The surface that the binder covers is a mostly helical face of a bacterial PadR-like transcriptional regulator, a family of DNA-binding proteins. It combines exposed aromatic and aliphatic side chains with a scatter of acidic and basic ones, so a binder can draw on both greasy packing and charge pairing. The binder is a nanobody, numbered here sequentially along its chain and not by an antibody scheme. All structures and binding effects described below are computed predictions; none has been measured.

Target sequence: MRGRRGRGCGGQFLFSGEMLIPSILIILKKKSIHGYSLIEDLESIGIDTSLLHPSIVYRTLRMMEMHGLVASDWNTEGTGPARRIYTITDTGKGFLREWCLKAKRDIEMMEKLIKEAEGGE

Starting nanobody: QVQLQESGGGLVEAGGSLRLSCLGSGLSRWFNLVGWFRQAPGKEREFVASIFMGLDSTNYADSVKGRFTISRDNAKNTVYLQMSSLKPEDTAVYYCAGLSVFGEDVWGQGTQVTVSS

The two are predicted to dock like this:
């Protein structure tokens, strides 16, 4: 039962592969990141990462870079091995806006359906 | 599963034009972003142009700005790349790819564009 308390555990069925790209872009709008820190960053915005394997995160970042949503460069600073630093691009910001528009429409439809289900006798 | 199919490649002289097509059932329903990429022999694949399926905003690589135009026709389930003022350095295999909000990308098989000098 651990790990919920407003942190990352409460959203298991909400977080799957479908939400990973938007969640990464939300983080990258705020800051550039090393790939290895991304799981902690996802947890900080409320994503349950308990079933998220790091290899999926790295492959997703590389795919996002191929499509131009993010850019990367090498950072050799610090005490560990060199790591890629990721930043969001204008294309990545556009992708996130498109996602938001679709998500808002889905929320509106869900609200309508809930009212229909609650309405009547 | 959505599949993407490119067409319209071929041989053209420098200064000429070609229009590439990317056909895919339900393009605007499945993908937030559709783009064109190219790969010349011995080089890495590079971005050419992309279009957002909801807002129609477009993005271009600097090397093609002013010469290439991406557009779409939802009724035909097709995204187009109009290429004008072609140069020999535009010679490559051109790929169409779609990226969904769900983190899936789908790539076509590619179509060869060859620009002779």
């Amino acid at each position: 039962m651990r790990g919920r308390r407003g942190r990352g555990c409460g959203g298991q069925f909400l977080f799957s592969g479908e939400m990973l790209i938007p969640s990464i872009l939300i983080i990258l709008k705020k800051k550039s990141i090393h790939g290895y820190s991304l799981i902690e960053d996802l947890e900080s915005i409320g994503i349950d990462t308990s079933l998220l394997h790091p290899s999926i995160v790295y492959r997703t970042l590389r795919m996002m870079e191929m499509h131009g949503l993010v850019a990367s460069d090498w950072n050799t600073e610090g005490t560990g091995p060199a790591r890629r630093i990721y930043t969001i691009t204008d294309t990545g910001k556009g992708f996130l806006r498109e996602w938001c528009l679709k998500a808002k429409r889905d929320i509106e439809m869900m609200e309508k359906l809930i009212k229909e289900a609650e309405g009547g006798e | 599963q959505v599949q993407l199919q490119e067409s319209g490649g071929g041989l053209v002289e420098a200064g000429g034009s070609l229009r590439l097509s990317c056909l895919g059932s339900g393009l605007s329903r499945w993908f937030n972003l559709v783009g064109w990429f190219r790969q010349a022999p011995g080089k890495e694949r590079e971005f050419v142009a992309s279009i957002f399926m909801g807002l129609d905003s477009t993005n271009y690589a600097d090397s093609v700005k002013g010469r290439f135009t991406i557009s779409r026709d939802n009724a035909k389930n097709t995204v187009y790349l109009q290429m004008s003022s072609l140069k020999p350095e535009d010679t490559a295999v051109y790929y169409c790819a779609g990226l969904s909000v769900f983190g899936e990308d789908v790539w076509g098989q590619g179509t060869q564009v060859t620009v002779s000098s």

On the target, the centre of the site is Phe95, flanked by Thr91, Gly94 and Glu98 on the same helix, with Trp99, Leu101 and Lys102 further along it. Met63, Met66 and His67 form a second patch, and Glu18 lies at the edge. In the starting model, the binder's CDR2 residue Phe52 packs on Thr91, Gly94, Phe95 and Glu98, while Gly54 and Leu55 make backbone hydrogen bonds to Glu98. From CDR3, Leu99 reaches Met63, His67, Leu69 and Phe95, and Asp105 hydrogen-bonds to His67. This nanobody is the first baseline, and each mutant is compared with the baseline current at that point.

The first mutant carries Ser28Arg in CDR1 and Ser100Gly in CDR3. Taken together, these changes appear to be binding-neutral in the model, and the baseline stays as it is. Ser28 has no steady contact with the target, nor does Arg28; Ser100 only grazes target Ile21 and Phe95, and Gly100 loses even that. The pose shifts, giving up some packing by Phe52, Leu99 and Asp105 while Ser57 gains a hydrogen bond to target Glu98. The small effect may reflect how little either original side chain contributes.

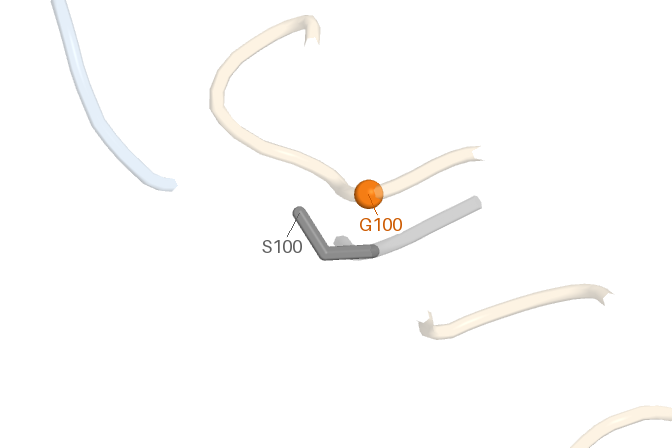
Ser100Gly in close-up, with the old side chain in gray and the new residue in orange; no target residue, which would be blue, is close enough to be drawn. Dashes in these pictures mark polar contacts in a single prediction; the text goes by what most predictions agree on, which may be fewer bonds.

The next mutant combines Ser50Pro in CDR2 with Phe102Pro and Asp105Gly in CDR3. When introduced into this binder, the three changes are predicted to impair binding to the target, so the baseline is kept. In the baseline, Ser50 lies near target Thr91, Phe102 packs on Glu18, and Asp105 both packs on Met63 and His67 and hydrogen-bonds to His67. The mutant's placement is too uncertain to read new contacts from. Glycine has no side chain with which to replace the aspartate's hydrogen bond, which may be part of the cost, but the three changes cannot be separated.

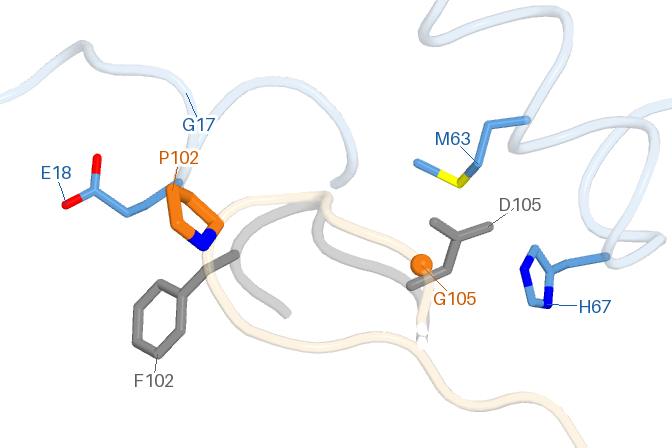
Phe102Pro and Asp105Gly laid onto the earlier design's pose, near target residues Gly17, Glu18, Met63 and His67.

Phe52Leu in CDR2 and Leu99Ser in CDR3 are tried together next. Following these changes, the modelled binder–target complex shows impaired binding, and the baseline is retained. Phe52 covers target Thr91, Gly94, Phe95 and Glu98, and Leu99 covers Met63, His67, Leu69 and Phe95, so both changes fall on the main packing surface. The model gives no dependable position for the new side chains. Serine is smaller and more polar than leucine and probably suits this greasy patch less well, though the loss may equally involve Leu52.

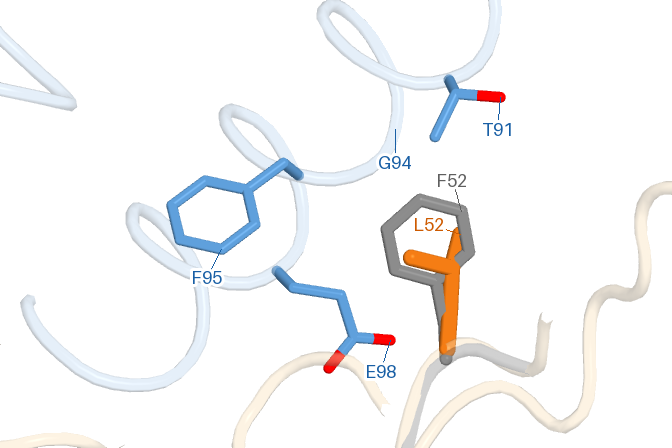
Phe52Leu laid onto the earlier design's pose, beside target residues Thr91, Gly94, Phe95 and Glu98.

Another mutant carries Phe52Tyr, Leu99Phe and Asp105Ala. Taken together, they appear to disfavor binding in the prediction, and the baseline does not move. All three positions touch the target in the baseline: Phe52 around Phe95, Leu99 between Phe95 and the Met63–His67 patch, and Asp105 at His67. The new contacts cannot be assigned with confidence. Alanine cannot make the side-chain hydrogen bond available to aspartate, a plausible but unisolated contribution.

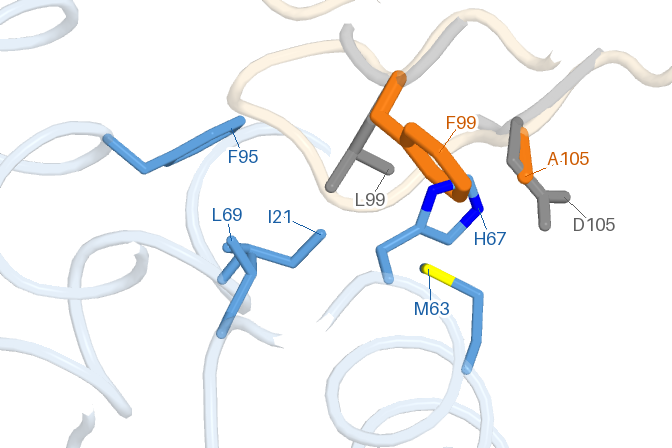
Leu99Phe and Asp105Ala laid onto the earlier design's pose, near target residues Ile21, Met63, His67, Leu69 and Phe95.

Ser50Ile and Leu55Tyr in CDR2 are then paired with Asp105Trp in CDR3. When introduced into this binder, they are predicted to impair binding to the target, and the baseline stands. Leu55 starts with packing on target Glu98 and Leu101 besides its backbone hydrogen bond to Glu98, and Asp105 again supplies the link to His67. No reliable contacts emerge for the replacements. Tryptophan is far bulkier than aspartate and carries no negative charge, so it may fit poorly beside His67.

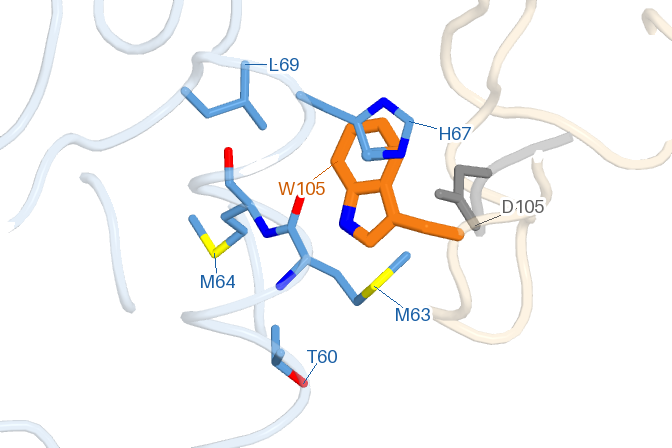
Asp105Trp in close-up, with target residues Thr60, Met63, Met64, His67 and Leu69.

In the following mutant, Ser28Leu in CDR1 joins Ala97Leu and Ser100Thr in CDR3. Following these changes, the complex shows impaired binding in the model, and the baseline is unchanged. The original residues contribute little: Ser28 has no steady contact, Ala97 just reaches target His67, and Ser100 touches Ile21 and Phe95 lightly. With the mutant's pose unresolved, the contacts do not explain the loss; added bulk at position 97 is one possibility.

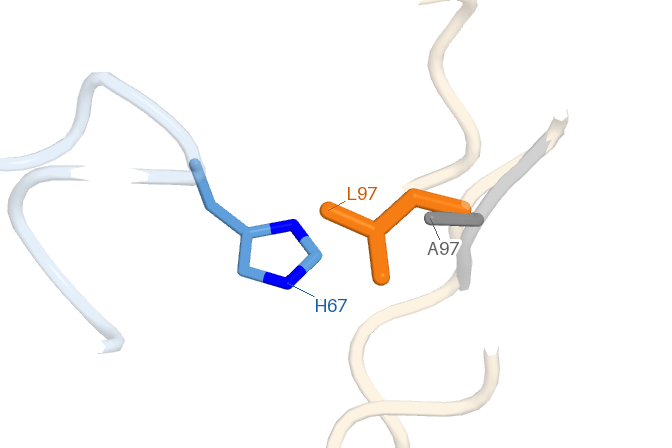
Ala97Leu laid onto the earlier design's pose, with target residue His67.

Gly54Arg in CDR2 is next combined with Phe102Ala in CDR3. Taken together, these changes appear to favor binding in the prediction, and the mutant becomes the new baseline. Gly54 offers target Glu98 only a backbone hydrogen bond, whereas Arg54 forms a salt bridge with it. Ala102 still packs on target Glu18, as Phe102 did, despite its smaller side chain. The opposite charges at Arg54 and Glu98 are a likely source of the gain, though the pair is not tested apart.

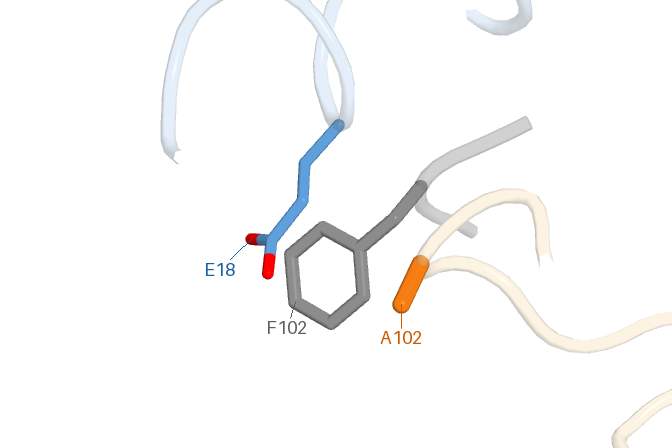
Phe102Ala in close-up, with target residue Glu18.

On this baseline, Asn32Ser in CDR1 and Ser57Asp in CDR2 are introduced. When introduced into this binder, they are predicted to improve binding to the target, and the mutant is carried forward as the baseline. Asn32 hydrogen-bonds to target Glu98; Ser32 keeps that bond and also packs on Phe95. Ser57 has no steady contact, while Asp57 forms a salt bridge with target Arg97. Leu33 loses its packing on Phe95, so the new charge pair may outweigh that loss.

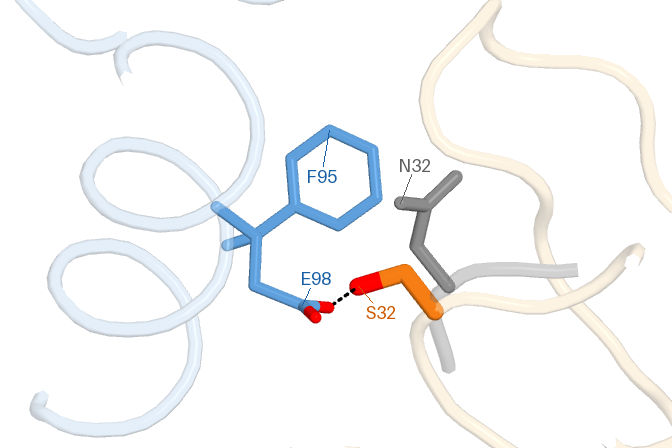
Asn32Ser in close-up, with target residues Phe95 and Glu98.

The mutant that follows contains Ser28Val, Ala102Tyr and Glu104Asp. Following these changes, the modelled complex shows essentially unchanged binding, and the baseline remains in place. Positions 28 and 104 have no steady contact before or after. Ala102 has none in this baseline either, but Tyr102 packs on target Glu18 and hydrogen-bonds to Lys102. Its larger, polar aromatic side chain can reach more of the target, yet these contacts bring no clear predicted benefit here.

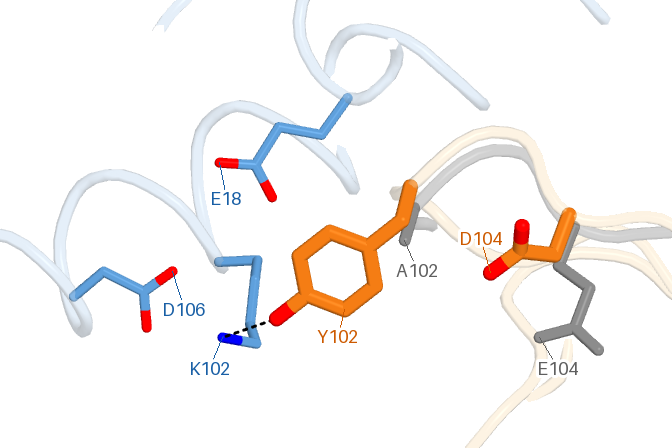
Ala102Tyr and Glu104Asp in close-up, with target residues Glu18, Lys102 and Asp106.

Ser32Asn, Phe52Leu and Asp105Glu form the next set. Taken together, they appear to be binding-neutral in the model, and the baseline is kept. Asn32 retains Ser32's contacts with target Phe95 and Glu98. Leu52 gives up Thr91 but still packs on Gly94 and Phe95 and gains Glu98, while Glu105 preserves the hydrogen bond to His67 without the packing. Similar chemistry at all three positions probably limits the disruption. Leu52 is therefore not disqualifying by itself, although it also appears in the weaker pairing with Ser99.

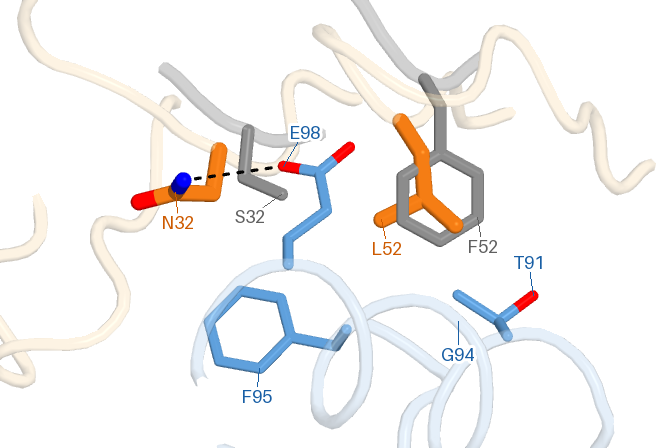
Phe52Leu and Ser32Asn in close-up, with target residues Thr91, Gly94, Phe95 and Glu98.

Leu55Glu and Asn59Gly in CDR2 are now combined with Leu99Ile in CDR3. When introduced into this binder, they are predicted to impair binding to the target severely, and the baseline is not replaced. Leu55 packs on target Gly94 and Glu98, Asn59 hydrogen-bonds to Thr91, and Leu99 bridges Phe95 and the Met63–His67 patch. The model cannot place the mutant securely. Glu55 would bring a negative charge towards Glu98, which may repel it, but all three changes disturb contact positions.

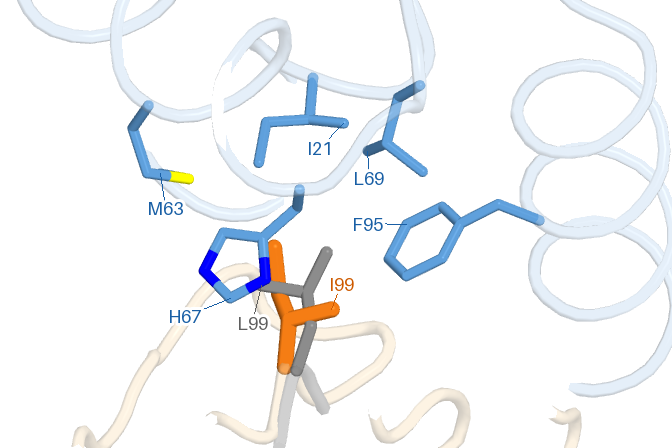
Leu99Ile in close-up, with target residues Ile21, Met63, His67, Leu69 and Phe95.

Leu55Thr, Ala102Tyr and Asp105Glu make up the next mutant. Following these changes, the complex shows improved binding in the prediction, and this mutant becomes the baseline. Thr55 makes only light contact with target Glu98, less than Leu55 did. Tyr102 hydrogen-bonds to target Lys102 and Asp106 and packs on Lys102, and Glu105 keeps both the hydrogen bond and the packing at His67. Tyrosine's added polar and aromatic contacts may help, but the neutral result for Tyr102 in another combination leaves the credit shared.

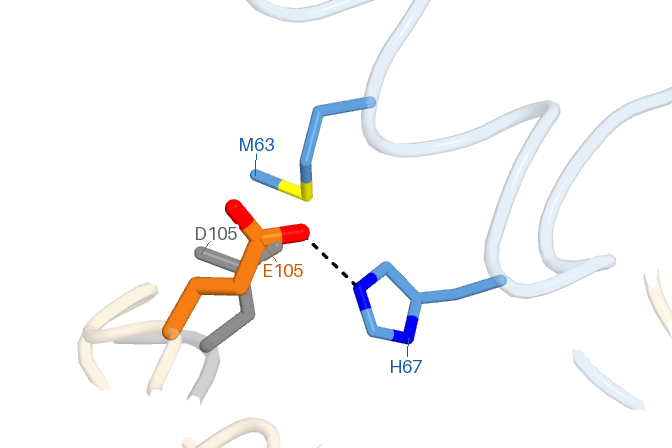
Asp105Glu in close-up, with target residues Met63 and His67.

Ser32Lys and Leu33Val in CDR1 are then joined by Glu105Gln in CDR3. Taken together, these changes appear to disfavor binding strongly in the model, and the baseline is retained. Lys32 packs on target Glu98, Val33 still packs on Phe95, and Gln105 still packs on and hydrogen-bonds to His67. The one listed loss is Val101's packing on Glu98. These contacts do not account for so large a drop.

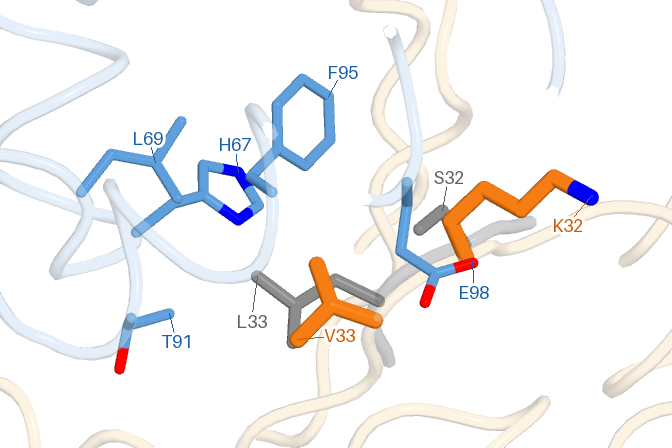
Leu33Val and Ser32Lys in close-up, with target residues His67, Leu69, Thr91, Phe95 and Glu98.

Leu33Trp is next introduced with Ser100Val and Tyr102Gln. When introduced into this binder, the set is predicted to impair binding to the target markedly, and the baseline stays. Leu33 packs on target Phe95, Ser100 brushes the same residue, and Tyr102 contacts Lys102 and Asp106. The replacements have no trustworthy modelled position. Glutamine lacks tyrosine's aromatic ring, which may weaken the packing on Lys102; the bulk of Trp33 is an equally open explanation.

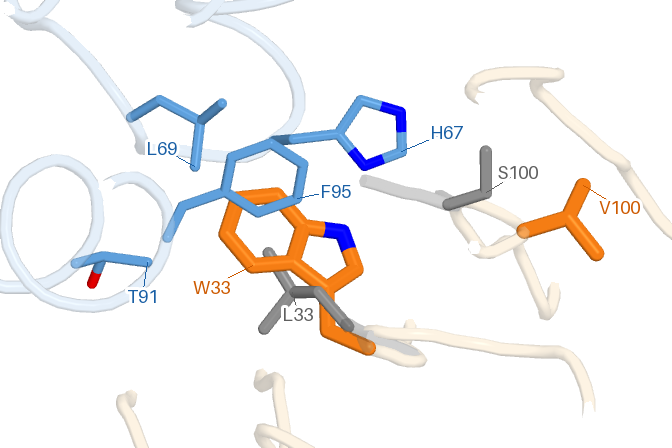
Leu33Trp and Ser100Val laid onto the earlier design's pose, near target residues His67, Leu69, Thr91 and Phe95.

A further mutant has Arg54Glu, Asn59Val and Leu99Phe. Following these changes, the modelled complex shows strongly impaired binding, and the baseline is kept. Arg54 forms a salt bridge with target Glu98 and packs on it and Leu101, despite lying close to the like-charged Arg97. Asn59 hydrogen-bonds to and packs on Thr91, and Leu99 packs on Met63, His67 and Phe95. No settled pose replaces these contacts. Glu54 reverses the charge facing Glu98, a likely but not isolated cause of the loss.

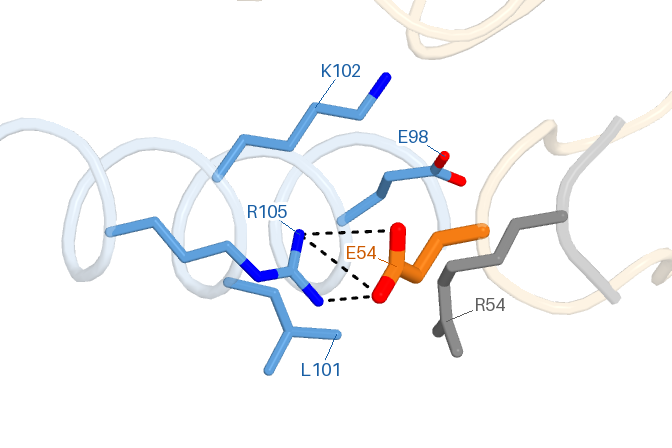
Arg54Glu in close-up, with target residues Glu98, Leu101, Lys102 and Arg105.

Leu33Val, Arg54Ser and Leu99Met are tested together next. Taken together, they appear to disfavor binding by a wide margin in the prediction, leaving the baseline in place. Val33 still packs on target Phe95, and Met99 keeps Leu99's contacts while adding Leu69. Ser54 hydrogen-bonds to Glu98 but has no charge with which to maintain the salt bridge. That loss may matter most, although the other two changes remain possible contributors.

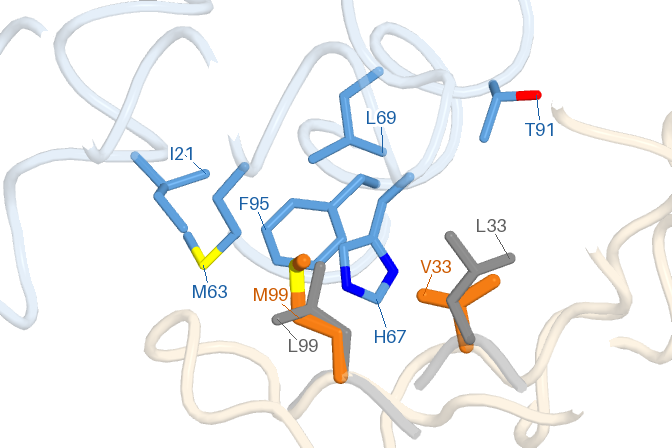
Leu99Met and Leu33Val in close-up, with target residues Ile21, Met63, His67, Leu69, Thr91 and Phe95.

Trp30Arg and Ser32Asp in CDR1 are combined with Asp56Gly in CDR2. When introduced into this binder, they are predicted to improve binding to the target, and the mutant becomes the baseline. Positions 30 and 56 have no steady contact before or after. Ser32 only skims target Phe95 and Glu98, whereas Asp32 forms a salt bridge with Lys102, though it sits near the like-charged Glu98. Val101 also gains packing on Phe95. The new opposite-charge pair probably contributes, but the other changes are not excluded.

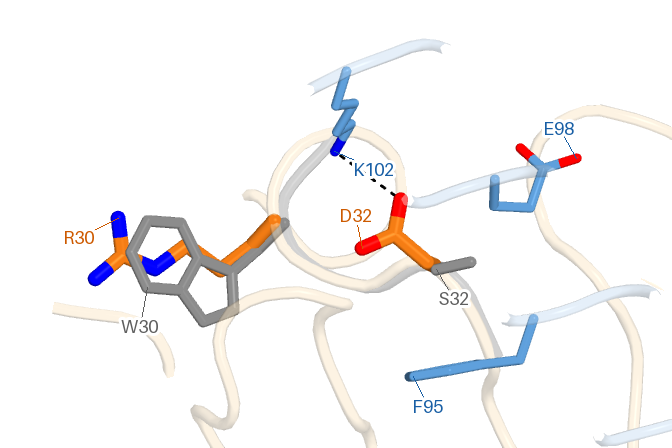
Ser32Asp and Trp30Arg in close-up, with target residues Phe95, Glu98 and Lys102.

This mutant is the best design overall, with predicted binding far better than that of the starting nanobody.

Final nanobody: QVQLQESGGGLVEAGGSLRLSCLGSGLSRRFDLVGWFRQAPGKEREFVASIFMRTGDTNYADSVKGRFTISRDNAKNTVYLQMSSLKPEDTAVYYCAGLSVYGEEVWGQGTQVTVSS

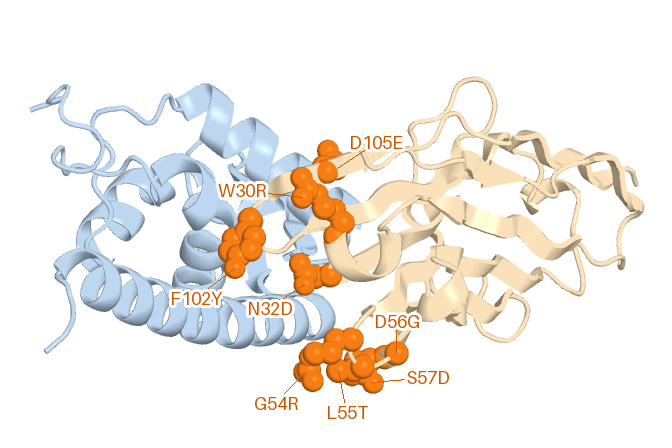
The whole final complex, with the target in pale blue, the binder in pale orange and the side chains that differ from the start as orange spheres.

The predictions favor a binder that sets a greasy core on target Phe95 and surrounds it with matched charges. Phe52, Leu33 and Leu99 form much of that core in the final model. Leucine is tolerated at position 52 in one combination, but every mutant that replaces Leu33 or Leu99 is predicted to be worse, always alongside other changes. Keeping both leucines is therefore the cautious choice, even where valine or methionine preserves the contacts.

Around the core, position 54 favors a positive side chain facing target Glu98; serine and glutamate there both occur in much weaker mutants. Position 32 accepts small polar residues and does well with aspartate, which pairs with target Lys102, whereas lysine appears only in a poor combination. Position 105 favors an acidic side chain at target His67: aspartate and glutamate both serve, while glycine, alanine, tryptophan and glutamine all come with losses. Asn59 is best kept for its contact with Thr91, and Tyr102 suits Lys102 and Asp106, with its benefit still unisolated. What the predictions advise against is negative charge directed at Glu98 from positions 54 or 55, and casual replacement of the leucines in the core. Because nearly all these lessons come from combined changes, single-residue tests would be needed to assign each effect.